A minibinder against the arabinose operon regulatory protein

The starting design was a helical minibinder of 94 residues, set against the arabinose operon regulatory protein of Enterobacteriaceae. The target sequence may represent a single domain of that protein. Structures and outcomes alike were computational, with every label decided by a prediction rather than an assay.

Target sequence: MEAINESLHPPLDNRVRDACQYISDHLADSHFDIASVAQHVCLSPSRLSHLFRQQLGVSVLGWREDQRISQAKLLLSTTRMPIATVGRNVGFEDQLYFSRVFKKCTGASPSEFRAGL

Starting design: MIDEKLYKKAEKKAKEEGVDLSDVELFLVAVLIGSLPKRIFINNLKDMIKSEEDYKKFKKVLESLKDLLNEEQKKNMEKMIKLIDKYYEKYIKQ

The predicted pose of the binder on its target:
């Protein structure tokens, strides 16, 4: 029986919503940074970081990292792309850094994850 | 997961046209799974399509794969091809 509210969504500040949209639209962009997000929503980087964490419970870059890793999991499970190509497609320039972040977030290297270990 | 038959045809057609198979796979994930992969595909278009020749080759490969797709997947493929056409028209054609 589904008795749980599927959406426990606190009201988001429009600028946080806009920031998430901007991050999603540029998810694979390797030159993207907090200053760009802050400029897009007309906040200082400090104000954006505070508001974003206050409303979403994670940092701006942490949120983007989580989204990138989520997409990497999808590509690893559905394609035969080389590991370096998966990382690049989701916005990582360095395969070793990608593998390190992936393992930190998921508990397994990209190759271990693909193998089902 | 891209099934073996679709993968093998994609591999063959990509090789024939000189298209990067990983770009074809990215497109197929977008077609098969929907909204999240489309954002990744859109963000990568600038690296996939740099000329009219790239555009023509890539579309030729995609069109050759339609007969292995079900009706919902064909509909999704048509939507994604329209995004490629819009990108080409806006950024490549002039």

Residues below belong to the binder unless marked as the target's. The N-terminal part of the design gathered around a target loop and the helix leading into it. M1 lay against target T78, while in helix 1, E4 formed a salt bridge with target R80 and Y7 rested on the same arginine. In helix 2, E25 touched target T79 and hydrogen-bonded to the backbone of target R80, L26 met target L75 and M81, and V29 and I33 covered target L74.

Helix 3 supplied the rest of the interface. P37 touched target L74, R39 lay on target S24 and paired with target D25, and I40 sat against target L27 and Q71. N43 and N44 hydrogen-bonded to the target backbone at D25 and N89, respectively. A script chose the edits, and each mutant was compared with the parent sequence, meaning the best design at that point.

Mutant 1. E25->V changed the helix 2 glutamate that touched target T79 and bonded to the backbone of target R80. The edit was predicted to be strongly deleterious and was discarded. The binder could no longer be placed reliably on the target, so no new contacts could be assigned. Valine has no side-chain oxygen to accept a backbone hydrogen bond, and the loss of that anchor was a likely cause.

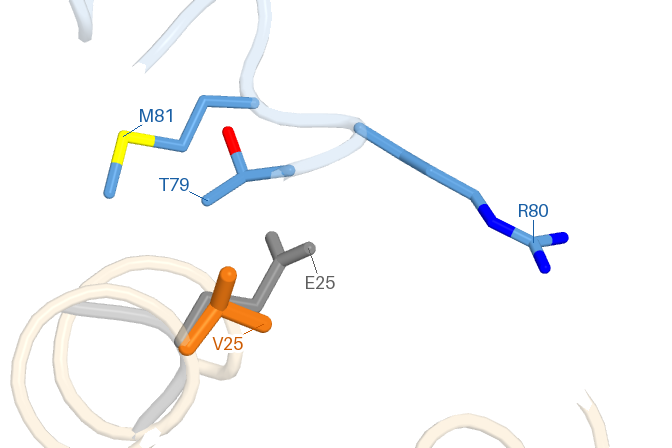
E25->V is laid onto the parent's pose near target T79, R80 and M81, with the old side chain in gray, the new one in orange and target residues in blue. These views use one predicted model apiece and draw its polar contacts as dashes; the text follows the consensus of the predictions, so the two can differ.

Mutant 2. I2->V/R39->M altered a loop residue that grazed target T78 and T79, and the helix 3 arginine that lay on target S24 and formed a salt bridge with target D25. The pair was predicted to be severely damaging and was not kept. V2 still brushed target T78, and M39 touched target D25 without any charge pairing. Elsewhere, L26 left target L75, I40 left target L27, and N44 lost its bond to the backbone of target N89. Removing the salt bridge may have loosened the wider interface, although neither edit was tested alone.

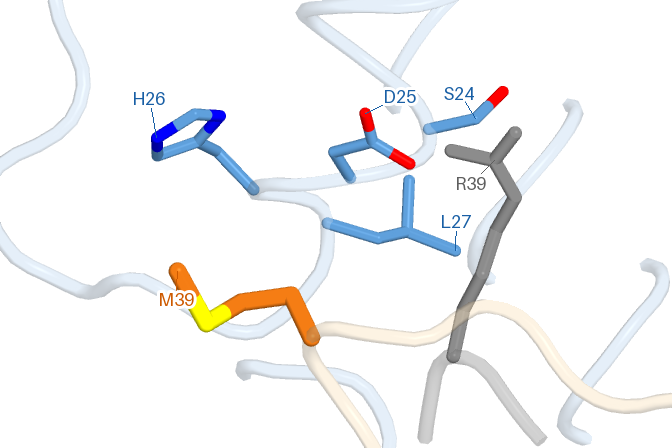
R39->M is shown near target S24 and D25, with the old binder laid onto the new pose.

Mutant 3. M1->K/E25->S replaced the methionine resting on target T78 and the glutamate bonded to the backbone of target R80. A strongly deleterious effect was predicted, and the parent sequence stood. No dependable arrangement of the complex emerged. Serine can form hydrogen bonds but may have been too short to reach the target loop, and the lysine brought a positive charge into the neighborhood of target R80.

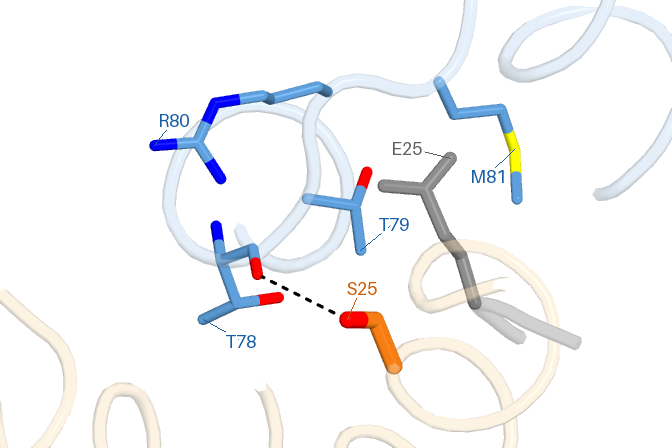
E25->S is shown beside target T78, T79, R80 and M81.

Mutant 4. E4->Y/Y7->W changed the helix 1 residues that held target R80, the first through a salt bridge and the second through its ring. This mutant was predicted to be highly damaging and was set aside. Its position on the target was uncertain. Aromatic rings can stack on arginine, but here they apparently could not make up for the lost negative charge, or were too bulky to fit together.

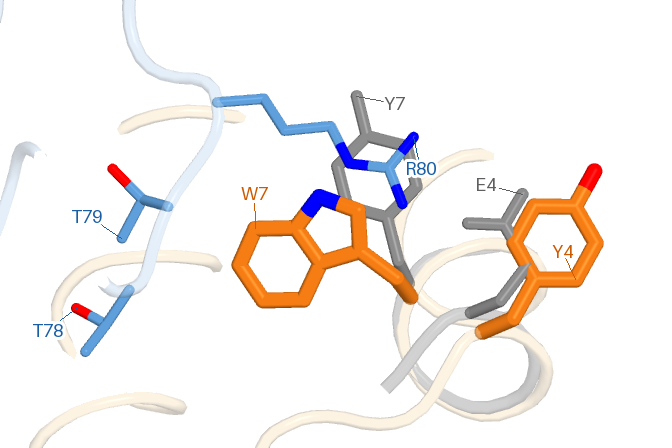
E4->Y/Y7->W is laid onto the parent's pose near target T78, T79 and R80.

Mutant 5. E25->M put a flexible, nonpolar side chain where glutamate had met target T79 and the backbone of target R80. It was predicted to be strongly deleterious, leaving the parent sequence unchanged. The complex was too uncertain for contacts to be read. Because methionine has roughly the reach of glutamate, this result and mutant 1 suggested that the site needed the carboxylate itself.

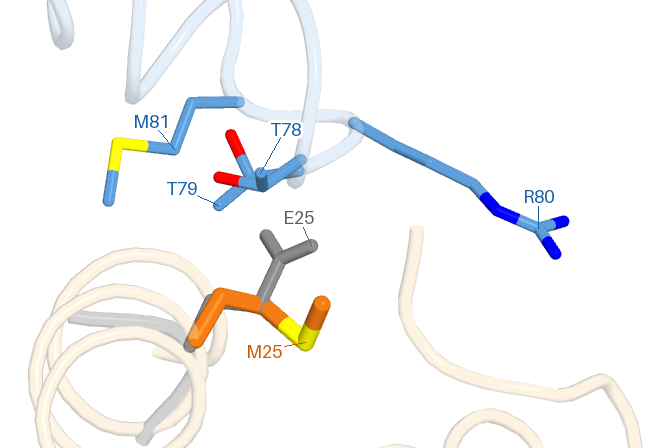
E25->M is overlaid on the parent's pose beside target T79, R80 and M81.

Mutant 6. Y7->R/S22->T exchanged the tyrosine on target R80 and a helix 2 serine that only skimmed target M81, P82 and T85. Together the edits were predicted to be severely damaging, and both were dropped. No reliable binding geometry was found. Repulsion between R7 and target R80 was a plausible cause, though a contribution from the threonine could not be excluded.

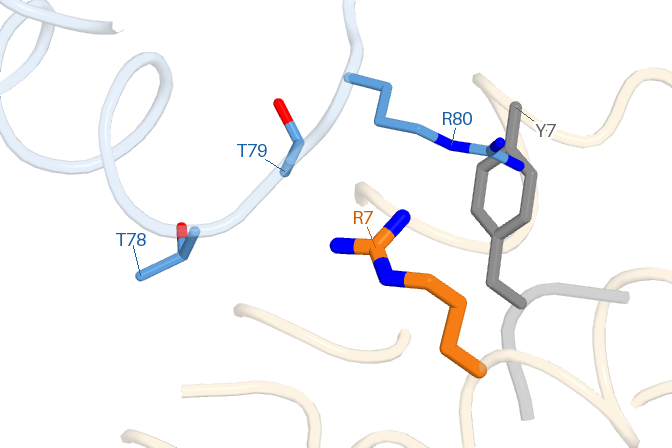
Y7->R is shown with target T78, T79 and R80.

Mutant 7. Y7->L/N44->K replaced the ring against target R80 and the helix 3 asparagine that touched target N89 and bonded to its backbone. The combination was predicted to be strongly deleterious and was rejected. The binder had no well-defined placement. Leucine lacks a flat face for arginine to lie on, and lysine lacks the short amide of asparagine, so separate parts of the interface may have suffered at once.

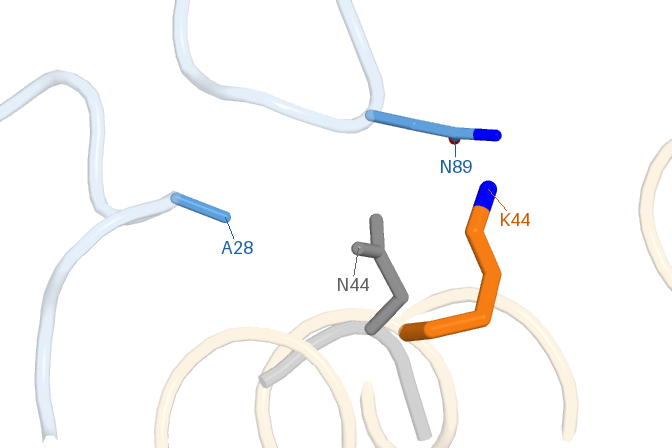
N44->K is laid onto the parent's pose near target A28 and N89.

Mutant 8. Y7->E/R39->Q altered the tyrosine on target R80 and the arginine paired with target D25. The outcome was predicted to be highly damaging, so the parent sequence was retained. New contacts could not be assigned with confidence. A glutamate might in principle have paired with target R80, but any such gain seemed to be outweighed by losing the ring, the salt bridge to target D25, or both.

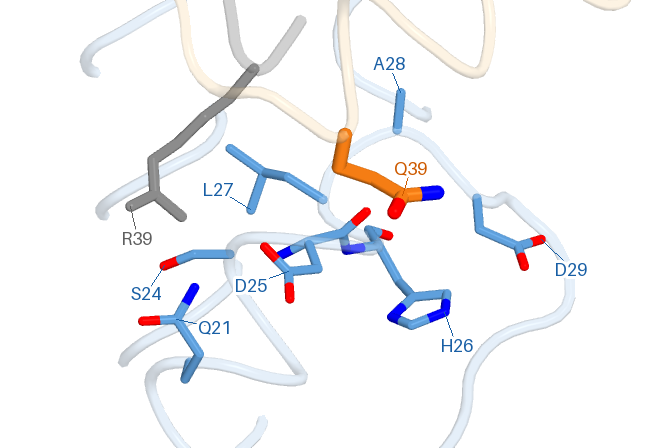
R39->Q is overlaid on the parent's pose near target Q21, S24 and D25.

Mutant 9. S22->D/L26->V changed helix 2, where S22 lay at the fringe of target M81, P82 and T85, and L26 pressed against target L75 and M81. These edits were predicted to be strongly deleterious and were not carried forward. How the mutant sat remained unresolved. Valine is shorter than leucine and less suited to a helix, while aspartate placed a charge beside a largely nonpolar patch. Either could have been responsible.

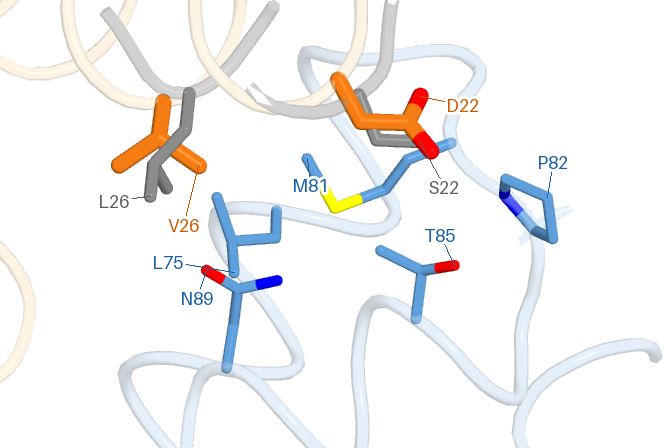
S22->D/L26->V is shown with target L75, M81, P82 and T85.

Mutant 10. E25->S/N44->R replaced the side chains that hydrogen-bonded to the target backbone at R80 and N89. The mutant was predicted to be severely damaging and was discarded. It gave no trustworthy complex. Mutants 1 and 5 suggested that losing E25 could have been enough, so little could be concluded about the arginine.

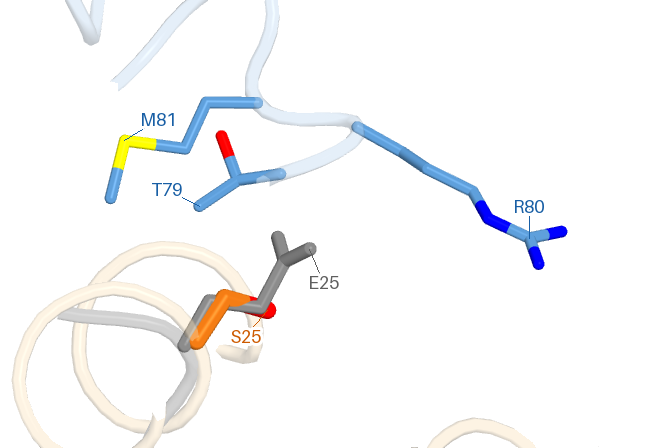
E25->S is laid onto the parent's pose beside target T79, R80 and M81.

Mutant 11. E16->K/N43->Q reversed the charge of a helix 1 residue with no lasting target contact, and lengthened the helix 3 amide that bonded to the backbone of target D25 and touched target H26 and A28. The pair was predicted to be beneficial, and both edits entered the parent sequence. Q43 kept the earlier contacts and also bonded to the backbone of target L27 and A28, whereas K16 made no steady contact. The extra methylene probably let the amide reach further along the backbone where the target helix turned into a loop, although an indirect effect of K16 remained possible.

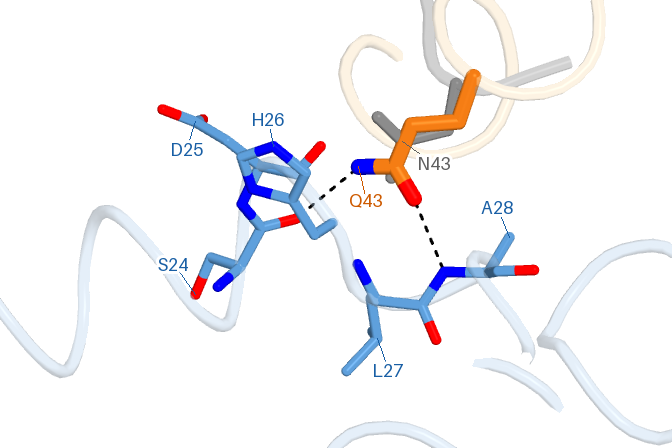
N43->Q is shown with target S24, D25, H26, L27 and A28.

Mutant 12. E4->R/E25->K reversed the charges of E4, the salt-bridge partner of target R80, and E25, which in this parent touched target T79 and bonded to the backbone of target R80 and M81. The change was predicted to be strongly deleterious and was not adopted. The binder could not be positioned with any certainty. Both new side chains would be expected to repel target R80, and lysine cannot accept hydrogen bonds from backbone amides as glutamate does.

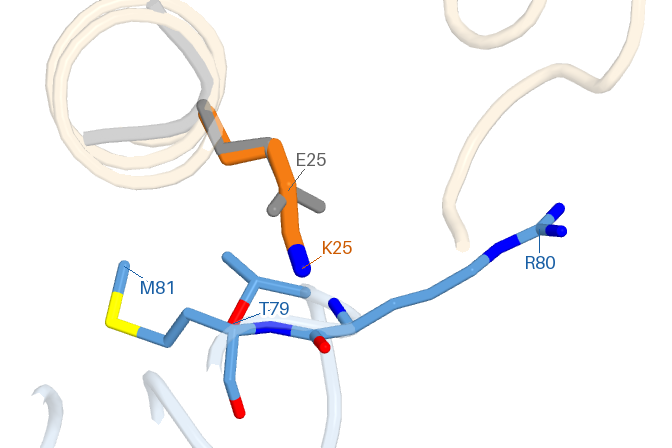
E25->K is overlaid on the parent's pose near target T79, R80 and M81.

Mutant 13. L36->E placed an acid early in helix 3, where leucine had rested on target Q71. The edit was predicted to be advantageous and joined the parent sequence. E36 still lay against target Q71 without a new hydrogen bond, and I33 lost its contact with target L74. These contacts did not explain the gain, though a polar side chain may have been a better neighbor for the target glutamine.

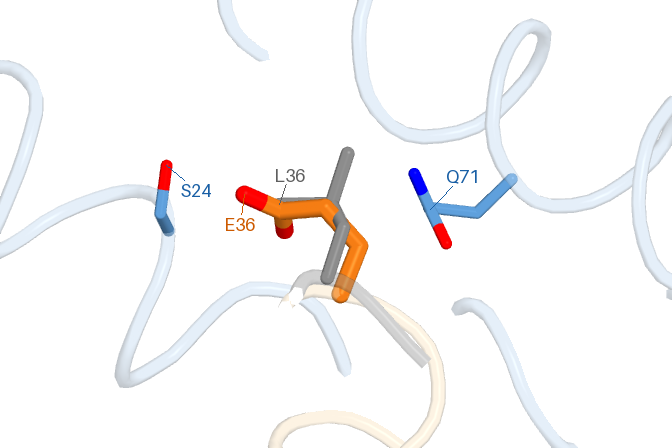
L36->E is shown beside target S24 and Q71.

Mutant 14. E36->D/P37->L shortened the acid against target Q71 and replaced the adjacent proline, which touched target L74. Predicted to be beneficial, this mutant became the parent sequence. D36 stayed against target Q71 and now hydrogen-bonded to it, while L37 covered target L75 as well as L74. The shorter acid seemed better placed for the glutamine's amide, and leucine probably buried more of the nonpolar patch. The share due to each edit was not established.

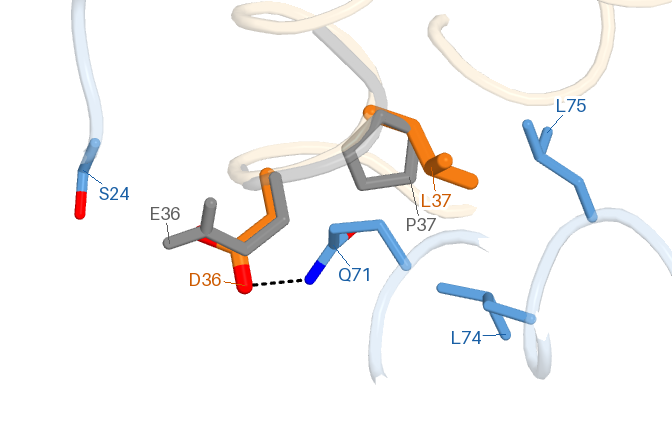
E36->D/P37->L is shown with target Q71, L74 and L75.

Mutant 15. I2->M/Y7->H changed the loop residue that grazed target T78 and the tyrosine lying on target R80. The edits were predicted to be deleterious and were left out. M2 remained at the margin of target T78, and H7 still rested on target R80, so the contacts offered no clear explanation. The smaller histidine ring may have been a poorer stacking partner for arginine.

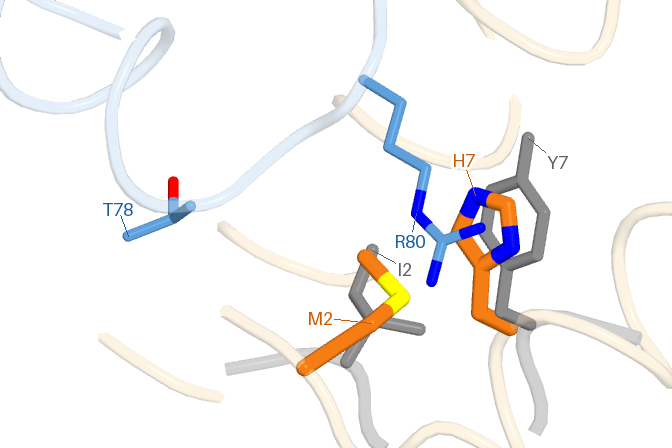
I2->M/Y7->H is shown near target T78 and R80.

Mutant 16. N44->Q/D47->S lengthened the amide bonded to the backbone of target N89 and replaced a helix 3 aspartate that, in this parent, formed a salt bridge with target R88. A damaging effect was predicted, and the parent sequence stayed as it was. Q44 touched target N89 without the hydrogen bond, S47 had no consistent partner, and I40 came away from target L27. The loss of either polar link could have accounted for the result. The same asparagine-to-glutamine exchange had extended the backbone bonding at position 43, suggesting that the best amide length depended on the site.

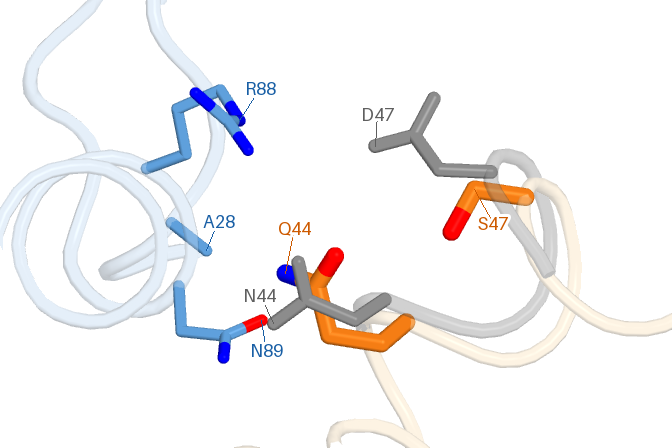
N44->Q/D47->S is shown with target A28, R88 and N89.

Mutant 17. L26->N/I33->L altered helix 2, where L26 now only brushed target L75, M81 and N89, and I33 sat against target T78. The pair was predicted to be strongly deleterious and was dropped. No credible placement was obtained, and the modest contacts at stake did not readily explain so large an effect. A polar residue at position 26 may have been unwelcome beside target L75 and M81, or either edit may have disturbed the binder's own packing.

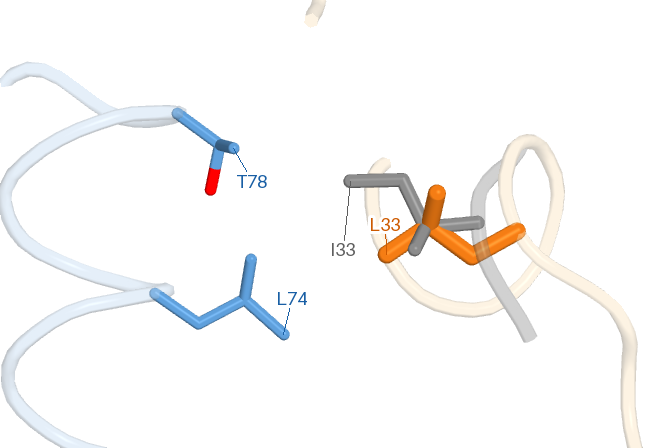
I33->L is laid onto the parent's pose beside target L74 and T78.

Mutant 18. Y7->S/Q43->Y replaced the ring on target R80 and the glutamine that bonded to the target backbone at S24, D25, L27 and A28. This mutant was predicted to be severely damaging and was not kept. S7 hydrogen-bonded to target R80, and Y43 lay on target A28 and D29, bonding to the latter in place of the earlier backbone network. S22 gained contact with target M81, but E4 lost its salt bridge to target R80, E25 no longer lay against that arginine, and V29 left target T78. The new interactions apparently did not compensate for the disruption at both sites.

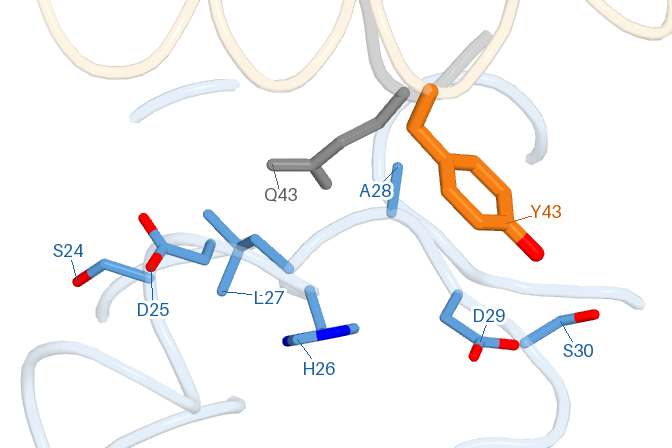
Q43->Y is shown with target residues S24 through S30.

The best design overall was mutant 14, which carried E16->K/L36->D/P37->L/N43->Q relative to the start. Together these edits were predicted to be strongly beneficial, and the interface was modelled with confidence.

Final design: MIDEKLYKKAEKKAKKEGVDLSDVELFLVAVLIGSDLKRIFIQNLKDMIKSEEDYKKFKKVLESLKDLLNEEQKKNMEKMIKLIDKYYEKYIKQ

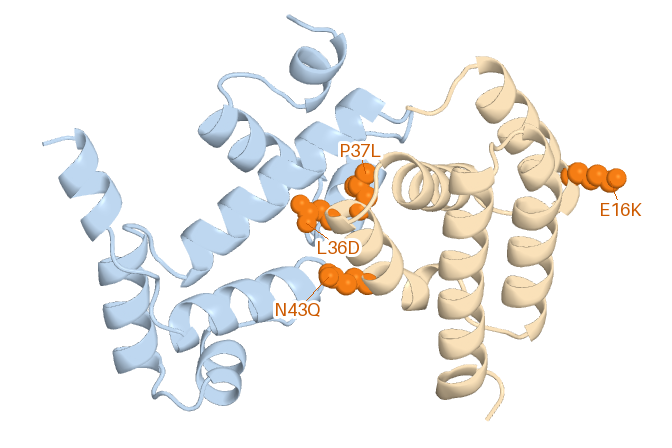
The whole final complex is shown with the target in pale blue, the binder in pale orange and the side chains that differ from the start as orange spheres.

At the target loop around R80, the predictions favored acidic and aromatic partners: glutamate at binder position 25 to bond to the backbone, glutamate at 4 to pair with the arginine, and tyrosine at 7 to lie against it. The evidence was firmest for E25, since E4 and Y7 were changed only alongside other edits. Over target L74, L75, T78 and T79, the favored design presented the nonpolar side chains M1, V29, I33 and L37, with L26 retained nearby.

Along helix 3, the predictions favored polar groups of suitable reach around I40. These were glutamine at 43 for the target backbone from S24 to A28, the shorter asparagine at 44 for the backbone of target N89, and an acid at 36 beside target Q71, with R39 and D47 complementing the charges of target D25 and R88. Apart from the acid at 36, these preferences were inferred from paired edits. The changes to avoid, by these predictions, were removing the carboxylate at 25, placing positive charge near target R80, giving up the salt bridges, making position 26 smaller or polar, and putting bulky or basic side chains where the amides met the target backbone.